The binder covered a helical surface of a group-specific protein from Bacillaceae, where hydrophobic and aromatic side chains lay among charged ones. All structures and binding outcomes described here came from prediction rather than experiment.

Target sequence: MLNSLPKEVKISVTRSISSAFEKYMESIQWDEQTYAIDQFLAYWRTYAEENASWFRQLDDEIKRDPRFHEELAEKINDVIEKILNEPPTEQEIRTLNELIGRLGVDDIDYTCKMEAKYHIRRLTEQETGRRSQNGKQ

Starting binder sequence: NPILIRYLLAVVFGMDDEEEMEKYADEVVEENAEEIIESGESVAATREKMLAKMKKLKKILEEQKKNQ

Backbone model:
């Protein structure tokens, strides 16, 4: 069902999952105790309605088919697993360690590239705000 | 867990009738009974957990629709 769709539709599905997952995890600050699969799926549904061509183009009959749900569930699981298993690059690790050191914050526990990049963005913004608030001479 | 995601997707794509949700949960639990038992969980407890999550997801989706 999903696997028989045009290539560009399948790409749109995959992108909607990975993009929504990144935004959802950022919204909960990568807090594992807050994470809930039902919350993510609700977030992803809204994200796809607003941003993903496949959601607008695909027939409702396909979207309601249990075979489509089974294939899509495997896809969602695979995309999330790949995200969580991809390690940060050496450069990303160095950048994050330098930020931790400069800001004097406690060491950060992260396991994947996406989480590391979230912390890099977060600490970079914190560093910029700290410089502005300190009123440099 | 792909099994949990599978029946939540029914709700994502518009299943909103509680009787239909109960039938869907029964079907999925029946299809996966061996895995559930092997994991040390009861089939009845798993079914109730699934239904609770489906109903919660329905409420989340309704709230999002209201805020749009």
């Amino acid at each position: 069902m999903l696997n028989s769709l045009p290539k560009e539709v399948k790409i749109s599905v995959t992108r909607s999952i990975s993009s929504a997952f990144e935004k959802y995890m950022e919204s909960i600050q990568w807090d594992e105790q807050t994470y809930a699969i039902d919350q993510f799926l609700a977030y992803w549904r809204t994200y796809a309605e607003e941003n993903a061509s496949w959601f607008r183009q695909l027939d409702d009959e396909i979207k309601r088919d249990p075979r489509f749900h089974e294939e899509l569930a495997e896809k969602i699981n695979d995309v999330i697993e790949k995200i969580l298993n991809e390690p940060p690059t050496e450069q990303e690790i160095r950048t994050l360690n330098e930020l931790i050191g400069r800001l004097g914050v406690d060491d950060i526990d992260y396991t994947c590239k996406m989480e590391a990049k979230y912390h890099i963005r977060r600490l970079t913004e914190q560093e910029t705000g700290r410089r502005s608030q300190n009123g440099k001479q | 867990n792909p099994i949990l995601i599978r029946y939540l997707l029914a709700v994502v794509f518009g299943m909103d009738d509680e009787e239909e949700m109960e039938k869907y949960a029964d079907e999925v639990v029946e299809e996966n009974a061996e895995e559930i038992i092997e994991s040390g969980e009861s089939v009845a407890a798993t079914r109730e957990k699934m239904l609770a999550k489906m109903k919660k997801l329905k409420k989340i989706l309704e709230e999002q629709k209201k805020n749009q």

Each step altered the running best, initially the starting binder. Residues belong to the binder unless assigned to the target.

## Step 1

G14→A + L57→I changed a loop glycine without stable target contacts and a helix 3 leucine lying against target D38 and A42. The variant scored far below the running best and had no reliable docked position. Restricting the loop or placing a β-branched residue in the helix could have been responsible.

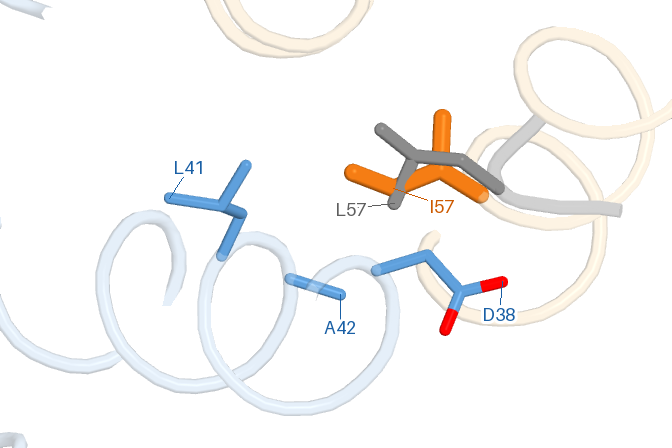
L57→I beside target D38, L41 and A42, with the old side chain gray, the new one orange and target residues blue. Dashes in these pictures mark polar contacts in a single prediction; some don't hold up in repeat predictions, and the text doesn't count them.

## Step 2

N1→H + I5→V replaced the terminal asparagine, which grazed target N77, and a helix 1 isoleucine touching target I37, A73 and I76. The ranking was essentially unchanged, and neither substitution was kept. H1 remained peripheral, while V5 traded target I76 for L41, apparently preserving enough hydrophobic packing.

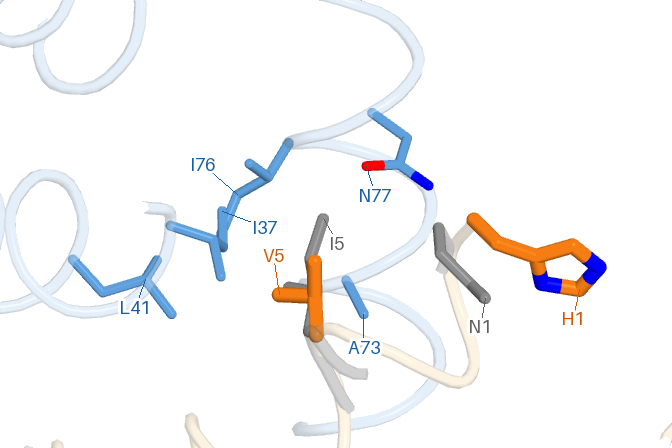
N1→H + I5→V with target I37, A73, I76 and N77.

## Step 3

K56→E + Q64→G, in helix 3, removed a salt bridge to target D38 and hydrogen bonds to target T46 and the A42 backbone. The variant scored level with the running best, which stood. E56 only brushed target D38 and G64 made no lasting contact, suggesting that these polar links were dispensable.

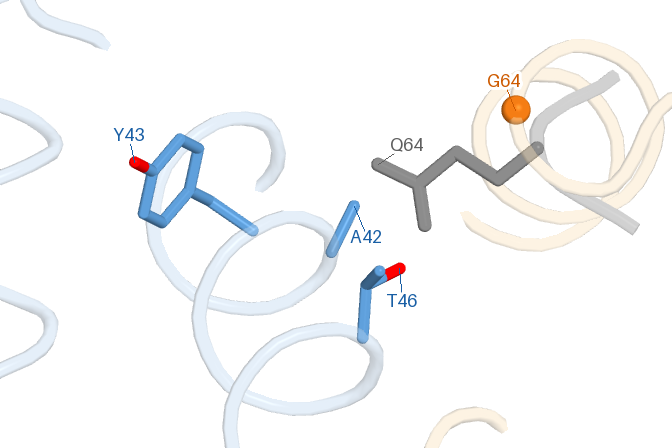
Q64→G with target A42, Y43 and T46.

## Step 4

L8→F + F13→P altered helix 1, where L8 met target I37, D38 and L41, and F13 nestled among target W54, F55, K63, F68, H69 and L72. The pair was predicted to impair binding severely. No dependable complex emerged. Proline, which removes the aromatic ring and disrupts helices, was the likelier cause, though it was not tested alone.

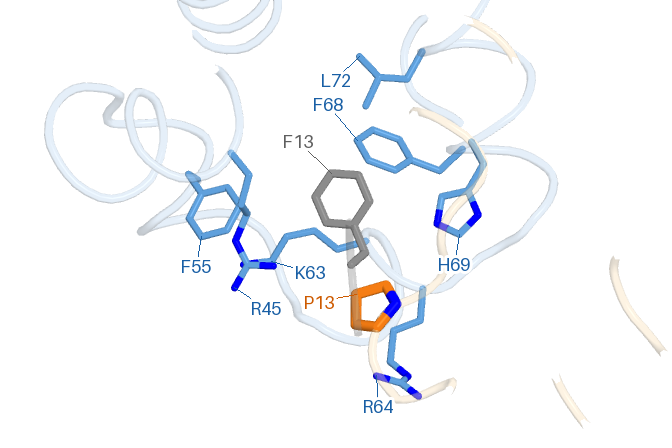
F13→P laid onto the earlier design's pose, with target F55, K63, F68, H69 and L72.

## Step 5

R6→A + V43→L shortened an arginine resting on target E70 and enlarged a helix 3 valine outside the interface. The variant ranked higher and became the running best. A6 still touched target E70, L43 stayed off the target, and P2 gained target E74. These contacts offered no clear explanation.

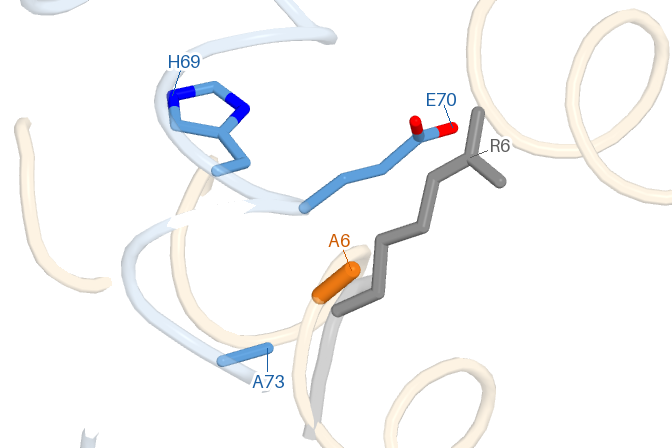
R6→A with target H69, E70 and A73.

## Step 6

In V12→D + L61→V, the original valine lay against target W44 and R45, with a backbone hydrogen bond to the latter, and the leucine met target A42 and R45. By the model, the variant was much less likely to bind, and its placement was uncertain. Burying a carboxylate at position 12 may have cost more than the nearby arginine could repay.

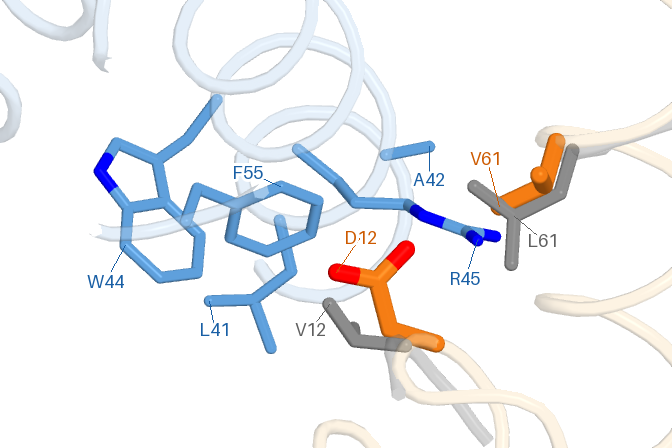
V12→D + L61→V with target A42, W44 and R45.

## Step 7

A45→E + K65→E changed a noncontacting alanine and a lysine near the like-charged target R45, both in helix 3. The ranking hardly moved, so both were dropped. E45 made no stable contact, whereas E65 formed a salt bridge with target R45 that was perhaps too exposed to water to add much.

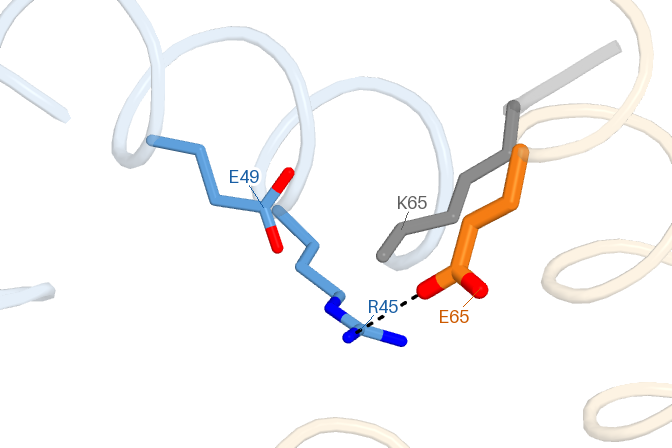
K65→E with target R45 and E49.

## Step 8

L9→H + Q64→W replaced a leucine set against target H69, L72, A73 and I76, and the glutamine hydrogen-bonded to target T46. The variant ranked far lower. The binder shifted, H9 retained only target H69, and W64 lay on target A42 and Y43. Polar histidine probably suited the hydrophobic patch poorly, although the bulky tryptophan may have contributed.

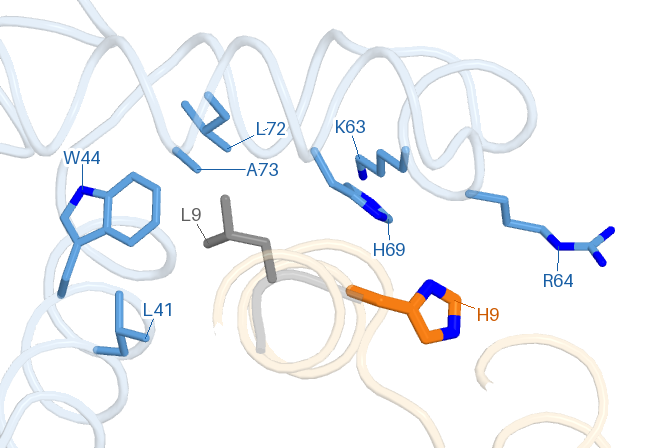
L9→H with target W44, H69, L72 and A73.

## Step 9

V11→A + L57→N changed a valine skimming target R45 and the leucine on target D38 and A42. Binding was predicted to be greatly impaired, with no credible docking. As in step 1, loss of L57 accompanied the decline, hinting that its shape mattered, but its partner substitution again clouded the cause.

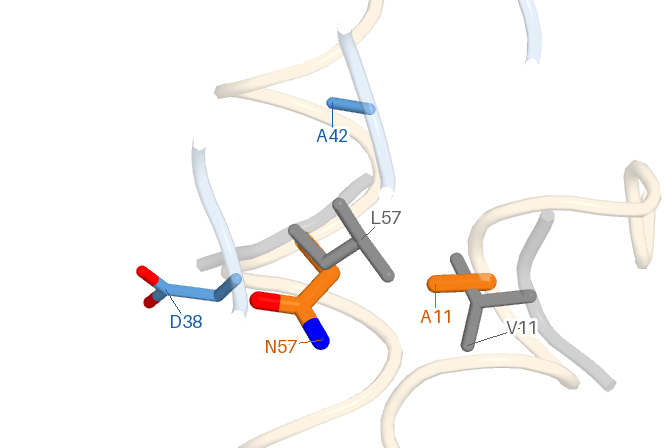
V11→A + L57→N with target D38 and A42.

## Step 10

L8→Y + E22→K replaced a leucine now touching only target L41 and a helix 2 glutamate away from the interface. The variant scored above the running best and succeeded it. Y8 spanned target I37, D38 and L41, plausibly because its ring covered nonpolar surface while its hydroxyl tolerated the acidic edge. K22 made no stable contact, though an indirect benefit remained possible.

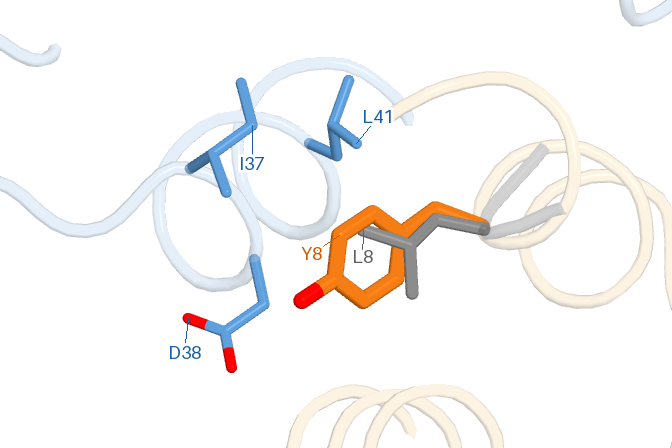
L8→Y with target I37, D38 and L41.

## Step 11

L61→V + Q64→R altered the leucine on target A42 and R45 and the glutamine on target A42 and T46. Predicted binding was about the same, and the running best stood. V61 kept both contacts, while R64 met target A42 and Y43 and hydrogen-bonded to target Q39. This tolerance pointed to V12→D as the likely problem in step 6.

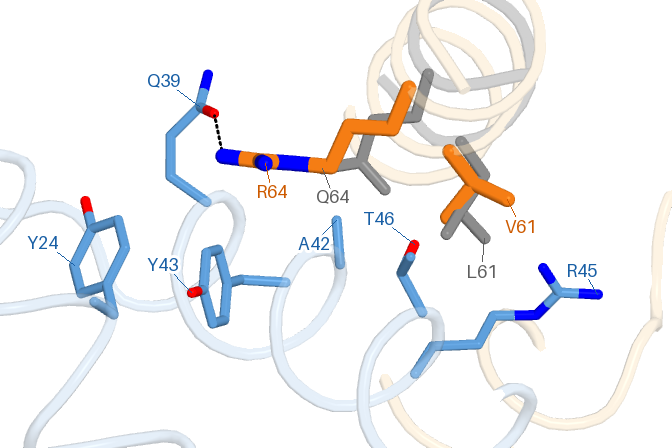
L61→V + Q64→R with target Q39, A42, Y43, R45 and T46.

## Step 12

Y8→R + A10→L exchanged the tyrosine covering target I37, D38 and L41 and an alanine just reaching target H69. The variant ranked alongside the running best and was not adopted. L10 packed against target H69. R8 retained target I37 and L41 and took over the target D38 salt bridge from K56, so its long aliphatic stem apparently stood in for the ring.

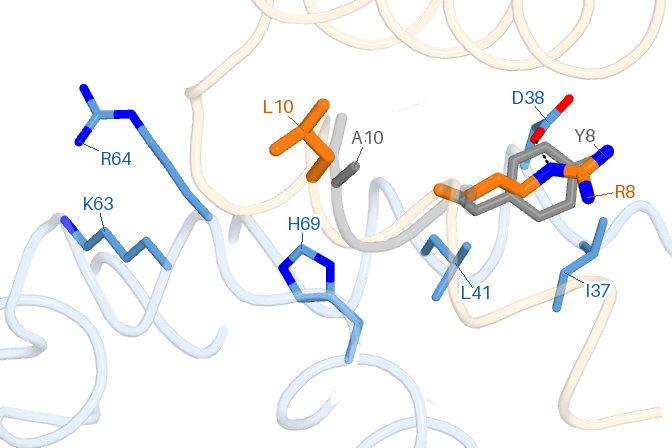
Y8→R + A10→L with target I37, D38, L41 and H69.

## Step 13

P2→Q + Y24→E replaced a proline against target A73 and E74 and a helix 2 tyrosine that rested on target P66 and H69, hydrogen-bonding to the histidine. The model judged binding far less likely. Q2 kept only target E74, and E24 made no stable contact. Losing the tyrosine's packing and hydrogen bond was a plausible cause.

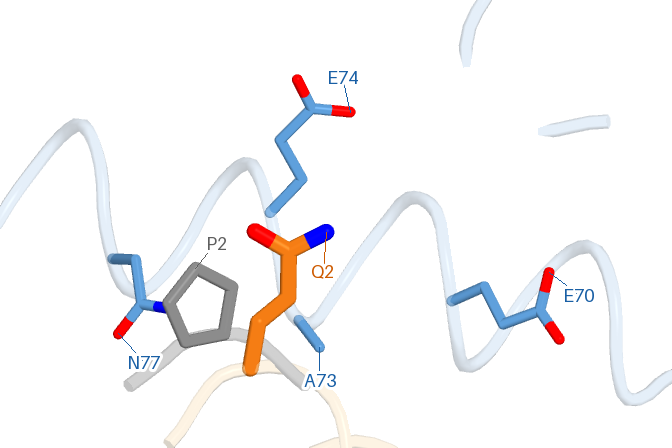
P2→Q with target E70, A73, E74 and N77.

## Step 14

P2→I + Y24→M put hydrophobic residues at the same sites, in place of the proline on target A73 and E74 and the tyrosine on target P66 and H69. The variant ranked lower. I2 kept the proline's contacts and added target N77, but M24 did not engage the target, again implicating the missing tyrosine.

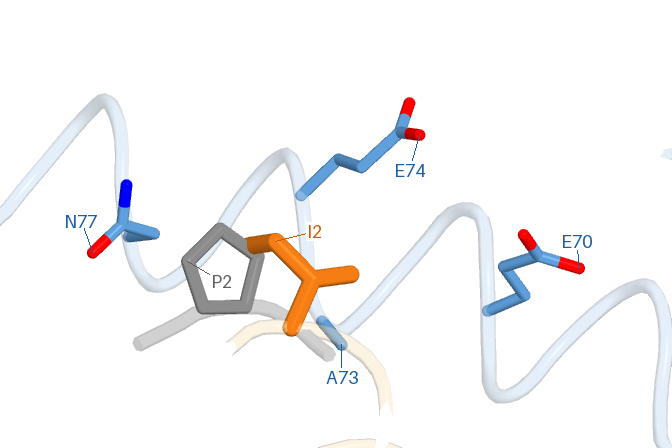
P2→I with target A73, E74 and N77.

## Step 15

A6→R + A25→I restored arginine where alanine touched target H69 and E70, and enlarged a noncontacting helix 2 alanine. The pair was predicted to improve binding and was carried forward. R6 touched the same residues, I25 stayed off the target, and L9 gained target W44. Since both removing and restoring arginine accompanied gains, the partner substitutions may have mattered more, perhaps through packing within the binder.

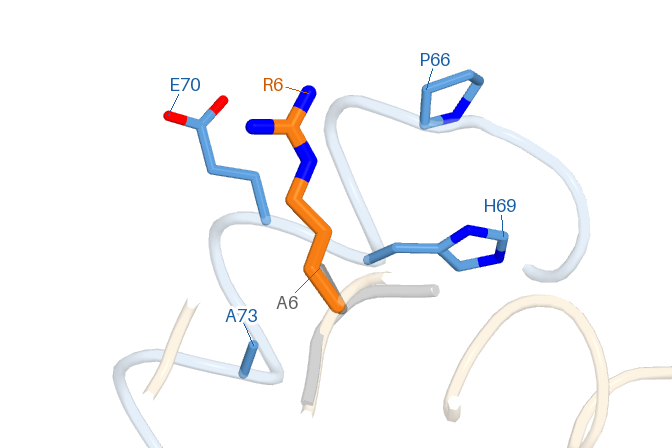
A6→R with target H69, E70 and A73.

## Step 16

Y24→F + L57→E removed the hydroxyl from the tyrosine hydrogen-bonded to target H69 and replaced the leucine beside target D38. The variant scored far below the running best and could not be placed reliably. The lost hydrogen bond, repulsion between E57 and target D38, or both could have explained this.

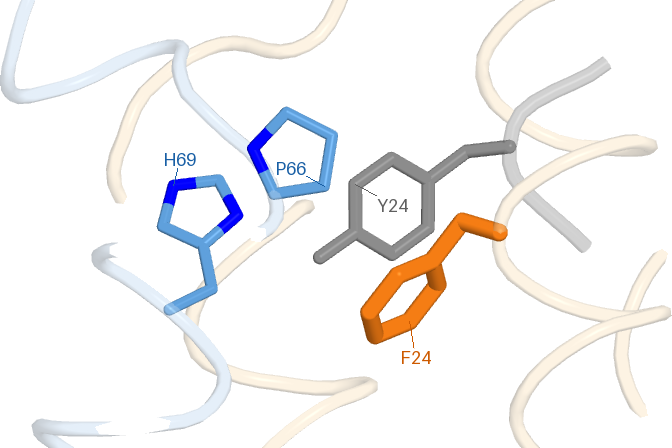
Y24→F with target P66 and H69.

## Step 17

Y8→S + K56→Q replaced the tyrosine on target I37, D38 and L41 and the lysine paired with target D38. The variant ranked much lower. S8 only grazed target D38 and L41, and Q56 scarcely reached target D38. Because the salt bridge had seemed expendable in step 3, lost bulk at position 8 was the likelier cause.

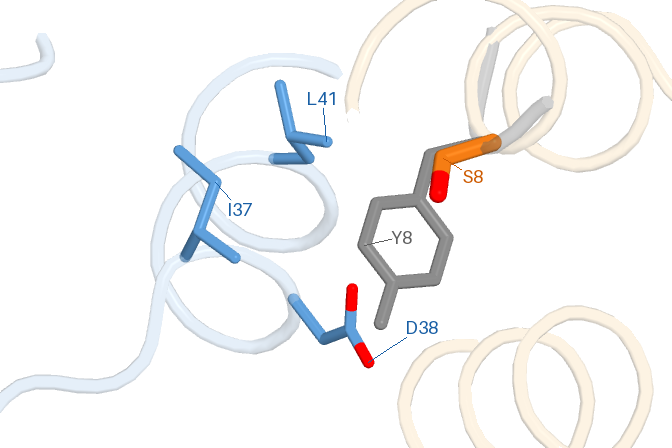
Y8→S with target I37, D38 and L41.

## Final design and target preferences

The best design, from step 15, carried L8→Y + E22→K + A25→I + V43→L. It ranked far above the start, with a confidently predicted interface.

Final binder sequence: NPILIRYYLAVVFGMDDEEEMKKYIDEVVEENAEEIIESGESLAATREKMLAKMKKLKKILEEQKKNQ

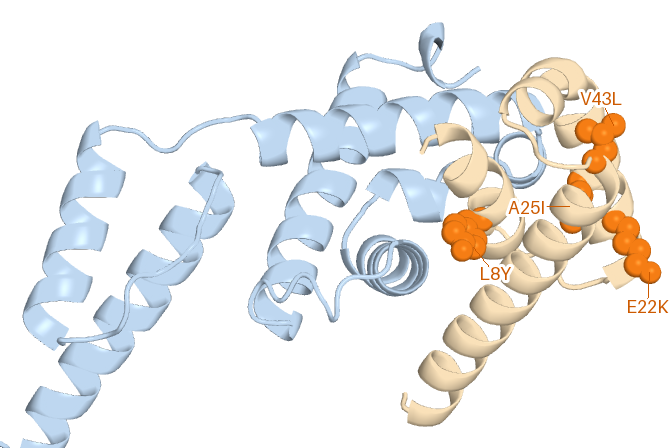
The final complex, with the target pale blue, the binder pale orange and side chains differing from the start as orange spheres.

Although substitutions were always paired, the predictions favored a hydrophobic helix 1 face: isoleucine or valine at position 5, L9 against target L72, A73 and I76, V12 against target R45, and F13 among target W54, F55 and F68. Position 8 suited a large side chain with a polar tip, tyrosine or arginine, across target I37, D38 and L41. The predictions also favored keeping Y24 against target P66 and H69, and L57 beside target D38, since every variant replacing either ranked lower.

Peripheral polar contacts from positions 56, 64 and 65 appeared to matter little, and position 61 accepted leucine or valine. The features to avoid, by the model, were polar or charged side chains at positions 9, 12 and 57, proline at 13, and a small residue at 8.